Side-chain swaps in a nanobody against a sugar phosphate isomerase

The target was a sugar phosphate isomerase from Bacillota: MDIKEKIAVQLYSVRKEMERDLEGTFKKIHEIGFRYVQLDGMRGNNPAEVLRLLSKYELKVIGMHIKHDRFMTDLDCIIQEAYYFGCKTIFDKYIEEEDQTLAGYKATKEVLIRAVQRLNALGFRVGLHNPEYDFNALIAGRRVMDFITDPVNGICIYAEPDTYWIRAAGHDEGEFIKRYSGRAPIVHMKDFVSGFALEDMDNNLVEIGQGEVDFRAIIDWGEANGVEYYCIEQDRSKRDMFDTLKSSYSYLLNL

The starting nanobody, numbered sequentially along its chain, was: EVQLVESGGGLVQPGGSLRLSCAASGFEIGFYRMAWYRQAPGKGRELVAGILGDGRTDYADSVKGRFTISRDNAKNTLYLQMNSLRPEDTAVYYCAAIRYSYDDGGLRYHWGQGTLVTVSS

Computed backbone of the complex, before any changes:
């Protein structure tokens, strides 16, 4: 299977660029070679204009990051947005700080279970992204992601593992992701270099290919274990973000 | 409101020991990456030791084998046991709670006020 048709970009990476120049951003994303994107909201742009420009620049939505609180209060609108953008794979993108407590994580699990129960009949996949808080806490000896995504009566909450956060937390990313076999349709591809303080993202978060993550191992596992997209995400860069994304895209393409 | 209050600093002779404490309020330390930083005169603030939710720790090379980070979640308190102290360990020591903010796209730190450790004969 051609890996080129599985390389995606998380539009969070170009959030600032989208706010300033939506069309110019999508044009550059297309020019780099991307055809698959994960949405992270509209970034202040009109949804109809976003949809029009996605079509114009041949960008298919393959996943959607959804603000955490919307699963509690806004599920009908989430459904309509998913139909509008033609994507039924949605993720709680980040559990808000006020909910990063034992009670908050338990409530999040219940909310996501209810969302799955309603949305499965509509063909949706509902998942959770694992950022740094997955590694900051244990709930009855278990990681936040594992506690929340444990199957309950056949209900599946999908995982979206992030190779940078896994490595930053001191785990072997190739071994760590195996726990999500068959449950990780999208993997966030992000690179890490050791030798800096864990909190020093300006120096330990690097372009794909400049760090220590074994992306060949991730892709080899993913192709055998149901990964549909390898989604590049870059939170920050010391240079032009489009140059960073181009370098990262080229690296994955030539593995 | 998140607050971190350090204590246990002081004057100690080379080779001595101190135990720093950081009392946290407004949040539960077991759900945060917790760390000790220090700032020596004329230098920037540097990581000394950190601890993750699963108990894994990391240390600056200069303190490995001499310093031990730990926490007591029931008391909501972070500790730094400092043994075999050297003059170069002289600094203001800061407790920190660290998290990533997706809305901000960066790290957010909660800092204590610091506690002075002076190692001299």
């Amino acid at each position: 299977m051609d890996i080129k048709e599985k390389i995606a970009v998380q539009l969070y990476s170009v959030r600032k660029e989208m706010e300033r120049d939506l069309e110019g951003t999508f044009k550059k994303i297309h020019e780099i070679g991307f055809r698959y994107v994960q949405l992270d909201g509209m970034r202040g742009n009109n949804p109809a204009e976003v949809l029009r420009l996605l079509s114009k620049y041949e960008l298919k939505v393959i996943g959607m990051h959804i603000k955490h609180d919307r699963f509690m209060t806004d599920l009908d609108c989430i459904i309509q947005e998913a139909y509008y953008f033609g994507c039924k794979t949605i993720f709680d993108k980040y559990i808000e700080e006020e909910d990063q407590t034992l009670a908050g994580y338990k409530a999040t699990k219940e909310v996501l279970i209810r969302a799955v129960q309603r949305l499965n009949a509509l063909g949706f996949r509902v998942g959770l992204h694992n950022p740094e808080y997955d590694f900051n806490a244990l709930i009855a000896g278990r990681r936040v992601m594992d506690f929340i995504t444990d199957p309950v009566n056949g209900i599946c909450i999908y995982a979206e593992p992030d190779t940078y956060w896994i490595r930053a937390a001191g785990h072997d990313e190739g071994e760590f992701i195996k726990r999500y076999s068959g449950r990780a349709p999208i993997v966030h591809m992000k690179d890490f270099v050791s030798g800096f303080a864990l909190e020093d993202m300006d120096n330990n978060l690097v372009e794909i290919g400049q760090g220590e993550v074994d992306f060949r191992a991730i892709i080899d596992w993913g192709e055998a274990n149901g990964v549909e997209y390898y989604c590049i995400e870059q939170d920050r860069s010391k240079r032009d973000m489009f140059d960073t994304l181009k370098s990262s895209y080229s690296y994955l393409l030539n593995l | 409101e998140v607050q971190l209050v350090e204590s246990g600093g002081g004057l100690v002779q080379p080779g001595g020991s101190l135990r720093l404490s950081c009392a946290a309020s407004g949040f539960e330390i077991g759900f945060y990456r917790m760390a000790w930083y220090r700032q020596a005169p004329g230098k920037g603030r540097e990581l000394v030791a950190g601890i993750l939710g699963d108990g894994r720790t990391d240390y600056a090379d200069s303190v490995k084998g001499r310093f031990t980070i730990s926490r007591d979640n029931a008391k909501n308190t972070l500790y730094l046991q400092m043994n075999s102290l050297r003059p170069e360990d002289t600094a203001v020591y800061y407790c920190a709670a660290i998290r990533y903010s997706y809305d901000d796209g960066g790290l957010r730190y909660h800092w204590g006020q610091g506690t002075l450790v002076t190692v001299s004969s």

Nothing was measured in a laboratory, and all structures and effects on binding are computed predictions.

The first mutant, R33Y in CDR1, was a much poorer predicted binder than the starting design. The arginine had lain against target L198 and formed a salt bridge with target E199. The mutant could not be placed reliably, but losing that charge pair was a likely cause.

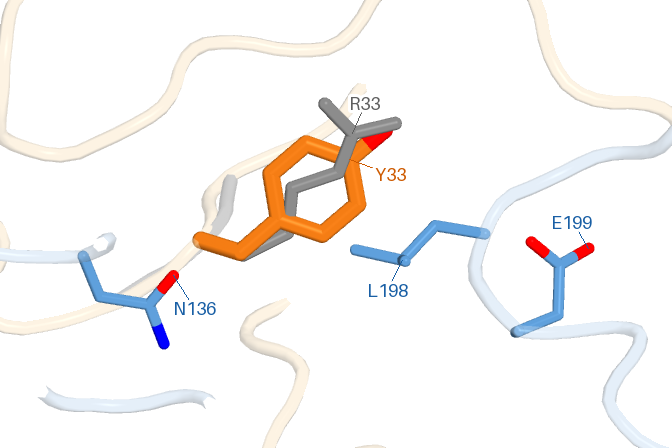
R33Y near target N136, L198 and E199, with the old side chain gray, the new one orange and target residues blue. In every panel, a dashed line is a polar contact in that particular model; the text counts only contacts that most of the models share.

G30Q in CDR1 left predicted binding about the same. Glycine and glutamine both only grazed target N136, A137 and L138, so the added side chain apparently found little to hold.

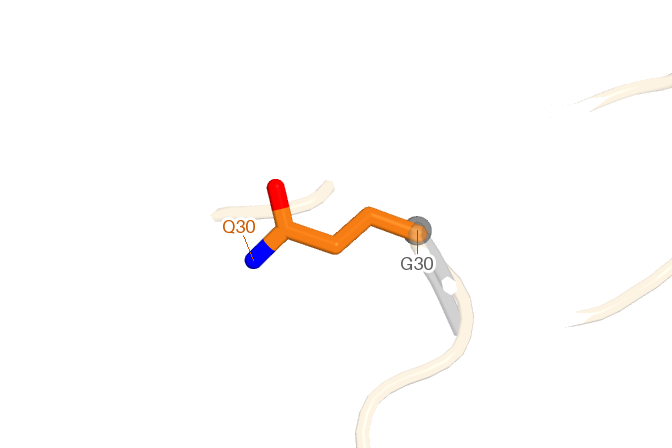
G30Q, with no target residue near enough to draw.

Pairing R56Y in CDR2 with Y100E in CDR3 gave a poorer predicted binder, with no dependable pose. Binder R56 had hydrogen-bonded to target A169, G170 and H171, while binder Y100 had nestled among target Y94, E132, W165 and M201. Glutamate plausibly suited that partly acidic pocket badly, though either swap could have been responsible.

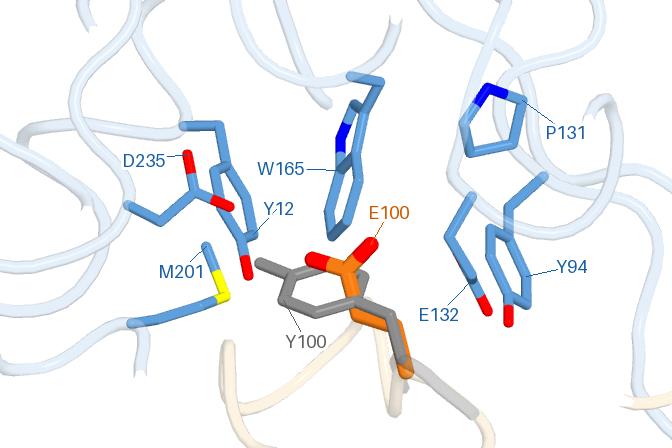
Y100E among target Y94, E132, W165, M201 and D235.

With M34T, L52N and R108S, one in each CDR, the nanobody was a comparable predicted binder. The old residues had touched the target lightly at most, and the new ones made no lasting contact.

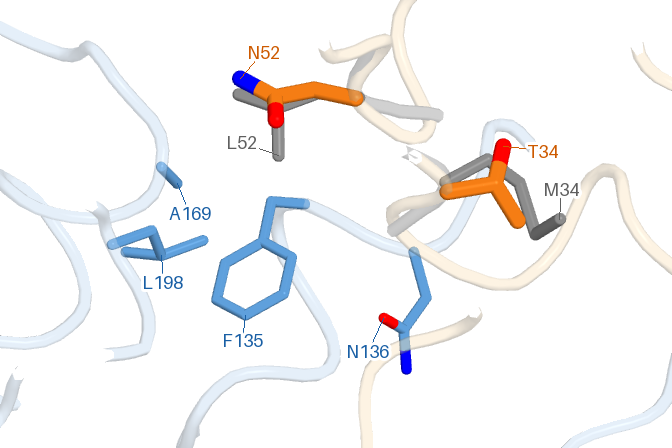
L52N and M34T, with target F135, N136, A169 and L198.

Y100F and G105D in CDR3 made little difference to predicted binding. Phenylalanine gave up tyrosine's hydrogen bonds to target Y12 and D235 but still rested on target E132 and W165, suggesting that the hydroxyl was dispensable. Binder position 105 kept its backbone bond to target R236. The starting sequence remained the working design.

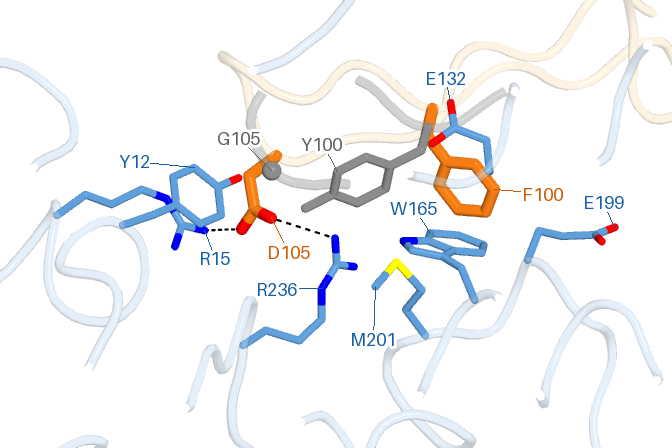
Y100F and G105D, with target E132, W165 and R236.

Combining L52N in CDR2 with R99H and L107V in CDR3 produced a better predicted binder, which became the working design. This time the asparagine hydrogen-bonded to the backbone of target A169. Histidine replaced a salt bridge to target E97 with a hydrogen bond, and the shorter valine drew back from target E199 and M201. No swap could be credited alone.

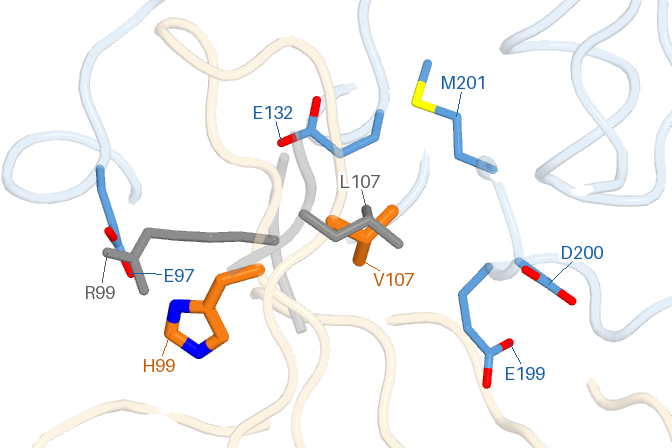
R99H and L107V, with target E97, E199 and M201.

The mutant carrying G53V, G106E and R108K was a far poorer predicted binder and could not be positioned with confidence. Binder G53 in CDR2 had bonded backbone to backbone with target N136, an approach that may leave no room for valine. In CDR3, G106 had made only glancing contact, while R108 had by now paired with target E97.

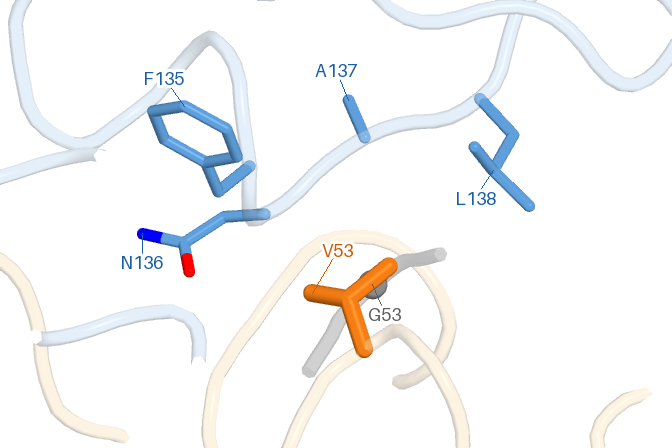
G53V beside target F135, N136, A137 and L138.

Y100K with Y102Q yielded a poorer predicted binder. Lysine formed a salt bridge with target D235 but lost the packing on target Y94, and glutamine lost the packing on target Y12 and K93. The new charge pair apparently could not make up for the broad aromatic surfaces removed from CDR3.

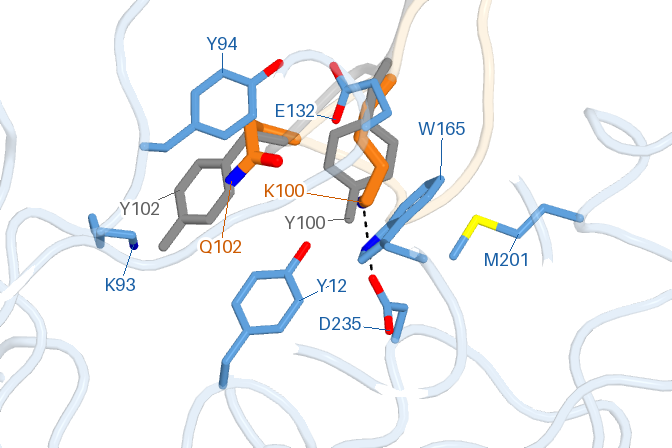
Y100K and Y102Q, with target Y12, K93, Y94 and D235.

D103E in CDR3 made a better predicted binder and joined the working design. Aspartate had merely brushed target R15, whereas glutamate made a backbone hydrogen bond to it and a salt bridge with target R43. Since the charge was unchanged, the extra reach probably mattered.

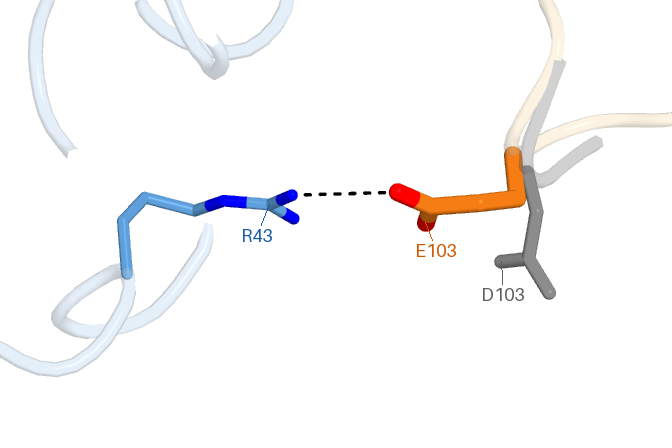
D103E with target R43.

The reversions H99R and V107L gave a much poorer predicted binder. Arginine regained its salt bridge with target E97 as binder R108 lost its own, and leucine again lay against target E199 and M201. These contacts did not explain so large a drop, but the result suggested that at least one of binder H99 and V107 was important.

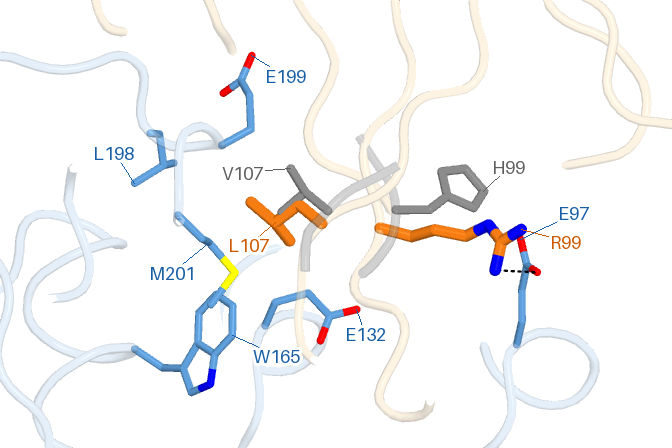
H99R and V107L, with target E97, E199 and M201.

Together, D54E, Y100F, G106S and R108S made a far poorer predicted binder whose placement was uncertain. Binder D54 in CDR2 had touched target L138 and paired with target R143, a fit that a longer acid might have upset. However, R108S also removed a bridge to target E97, and Y100F a hydrogen bond to target D235, so the cause stayed unresolved.

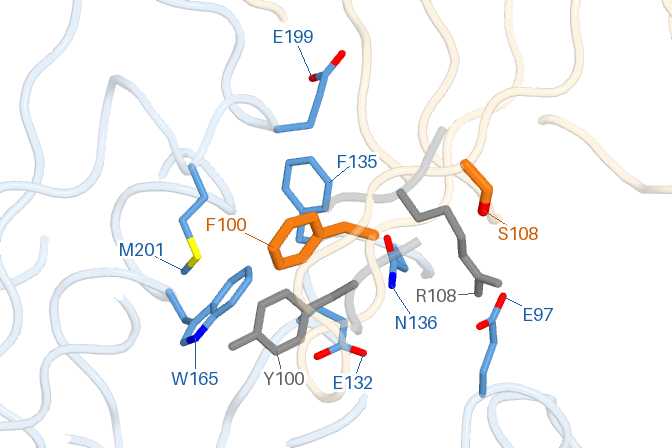
Y100F and R108S, with target E97, E132 and W165.

The mutant with R33N, Y100M, D104Y and G105D was a much poorer predicted binder, lacking a trustworthy pose. It gave up both the arginine that paired with target E199 and the ring that lay against target W165. Those losses seemed likelier causes than the swaps at binder 104, which had scarcely met the target, or 105, where aspartate had been tolerated.

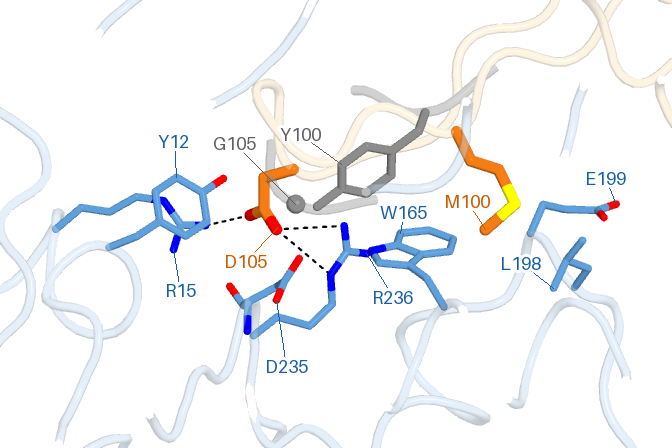
Y100M and G105D, with target Y12, W165, D235 and R236.

R33Y, Y100F, E103D and V107I resulted in a far poorer predicted binder, again without a reliable structure. R33Y had been damaging alone and could have sufficed here, while E103D undid the extension that had reached target R43.

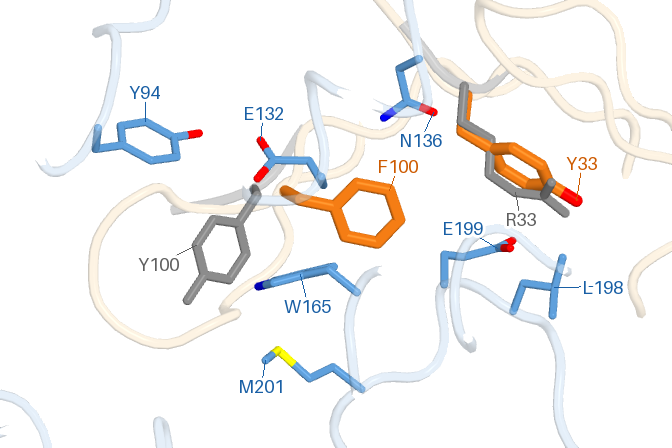
Y100F and R33Y laid onto the working design's pose, with target Y94, W165, L198 and E199.

G30S, Y32H and M34T in CDR1, with T57I in CDR2, gave a better predicted binder and were all carried forward. Histidine settled against target Q100, serine only skimmed target N136 and A137, and binder positions 34 and 57 made no stable contact. Nearby, binder N52 and D54 gained packing on target F135, although binder Y100 lost contact with target Y94 and D235. The gain may have reflected a small shift across the interface.

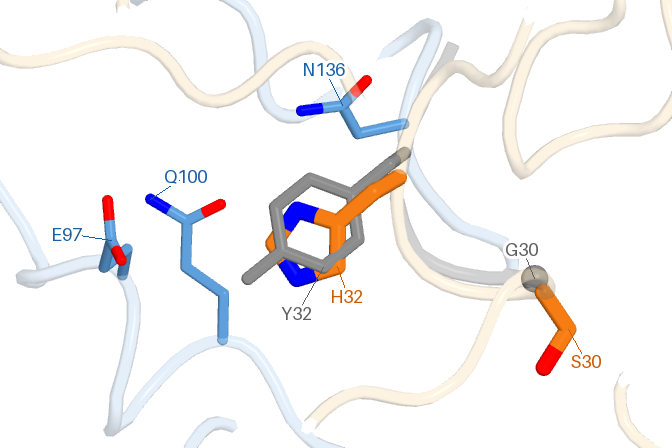
Y32H and G30S, with target E97, Q100 and N136.

Introducing F31Y, V107Y and R108Y left a similar predicted binder, so the working design stood. Binder Y31 kept most of phenylalanine's packing, including that on target L102 and Y105. Binder Y107 reached target E132 and W165, but position 108 lost its salt bridge to target E97. Gains and losses may have cancelled.

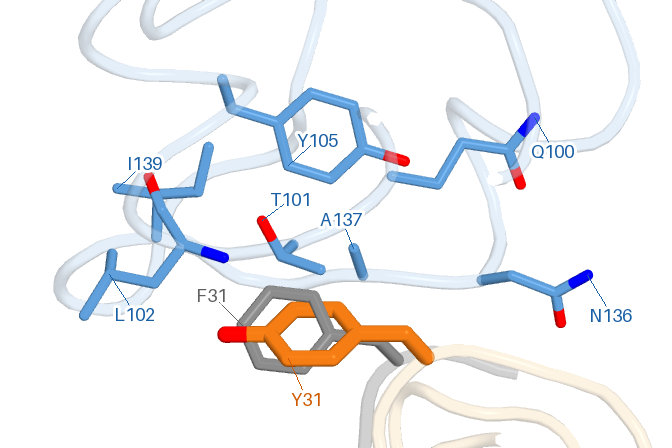
F31Y among target T101, L102, Y105, A137 and I139.

A mutant combining H32Y, E103D and G106D was a poorer predicted binder. Tyrosine lost histidine's packing on target Q100, and the shorter acid at binder 103 lost salt bridges to target R43 and K93. Binder D106 paired with target R236 but also sat near target D202, where repulsion may have offset the benefit.

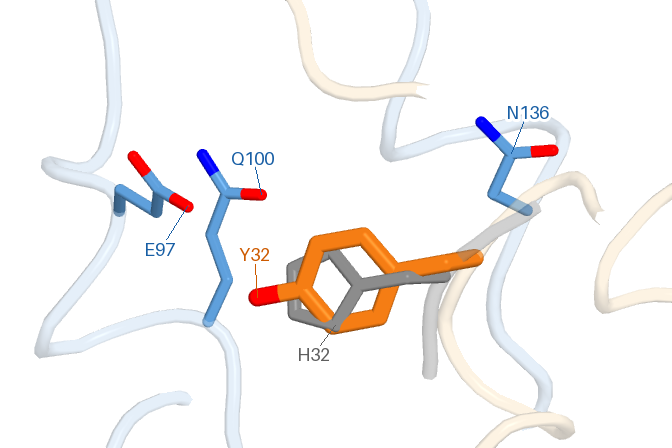
H32Y beside target E97, Q100 and N136.

S101R and Y109I in CDR3 produced a better predicted binder, and both were kept. Serine had hardly reached target Y94, whereas arginine lay along target E97 and formed a salt bridge with it. Isoleucine preserved tyrosine's packing on target E199. The new charge pair was a plausible explanation, though neither swap was tested alone.

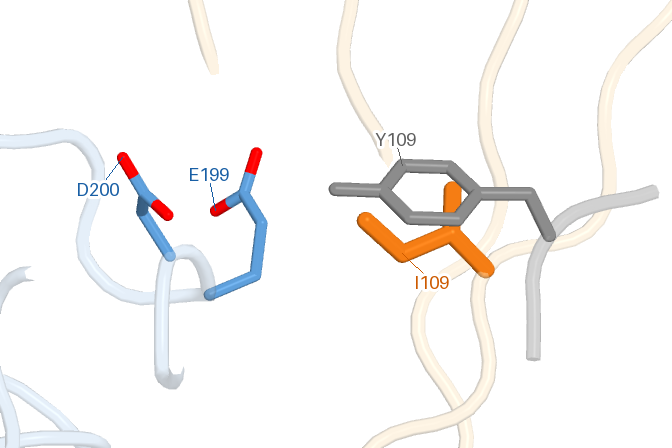
Y109I with target E199 and D200.

This was the best design overall, a far better predicted binder than the start, with a confidently modelled interface. It carried G30S, Y32H, M34T, L52N, T57I, R99H, S101R, D103E, L107V and Y109I.

Its sequence was: EVQLVESGGGLVQPGGSLRLSCAASGFEISFHRTAWYRQAPGKGRELVAGINGDGRIDYADSVKGRFTISRDNAKNTLYLQMNSLRPEDTAVYYCAAIHYRYEDGGVRIHWGQGTLVTVSS

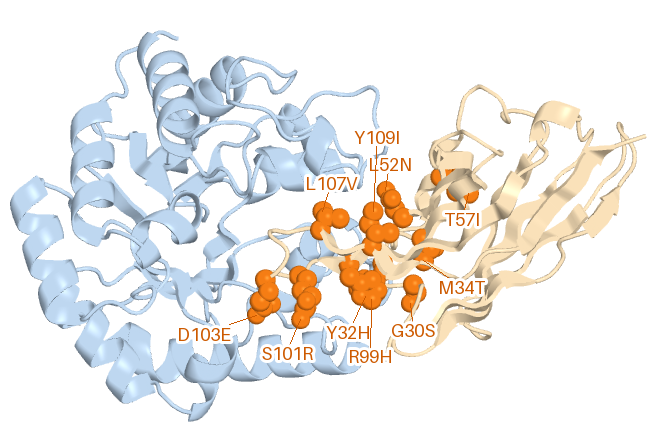
The final complex, with the target pale blue, the binder pale orange and side chains that differ from the start as orange spheres.

The predictions favored a binder that met the target's acidic loops with well-placed partners: arginine at 33 for target E199, and histidine at 99 with arginine at 101 for target E97. They also favored aromatic rings at binder 31, against target L102 and Y105, at 100, against target Y94 and W165, and at 102, against target Y12 and K93. The preferred CDR2 held N52, G53, D54 and R56, with the aspartate facing target R143. Histidine at binder 32 and valine at 107 belonged to favorable combinations. Glutamate was preferred to aspartate at binder 103, although in the final model it had lost its salt bridges and lay near the like-charged target E96.

The clearest things to avoid, by these predictions, were replacing binder R33 and restoring R99 and L107 together. Removing the rings at binder 100 and 102, enlarging G53 or lengthening D54 also looked risky, though that evidence came only from combined swaps.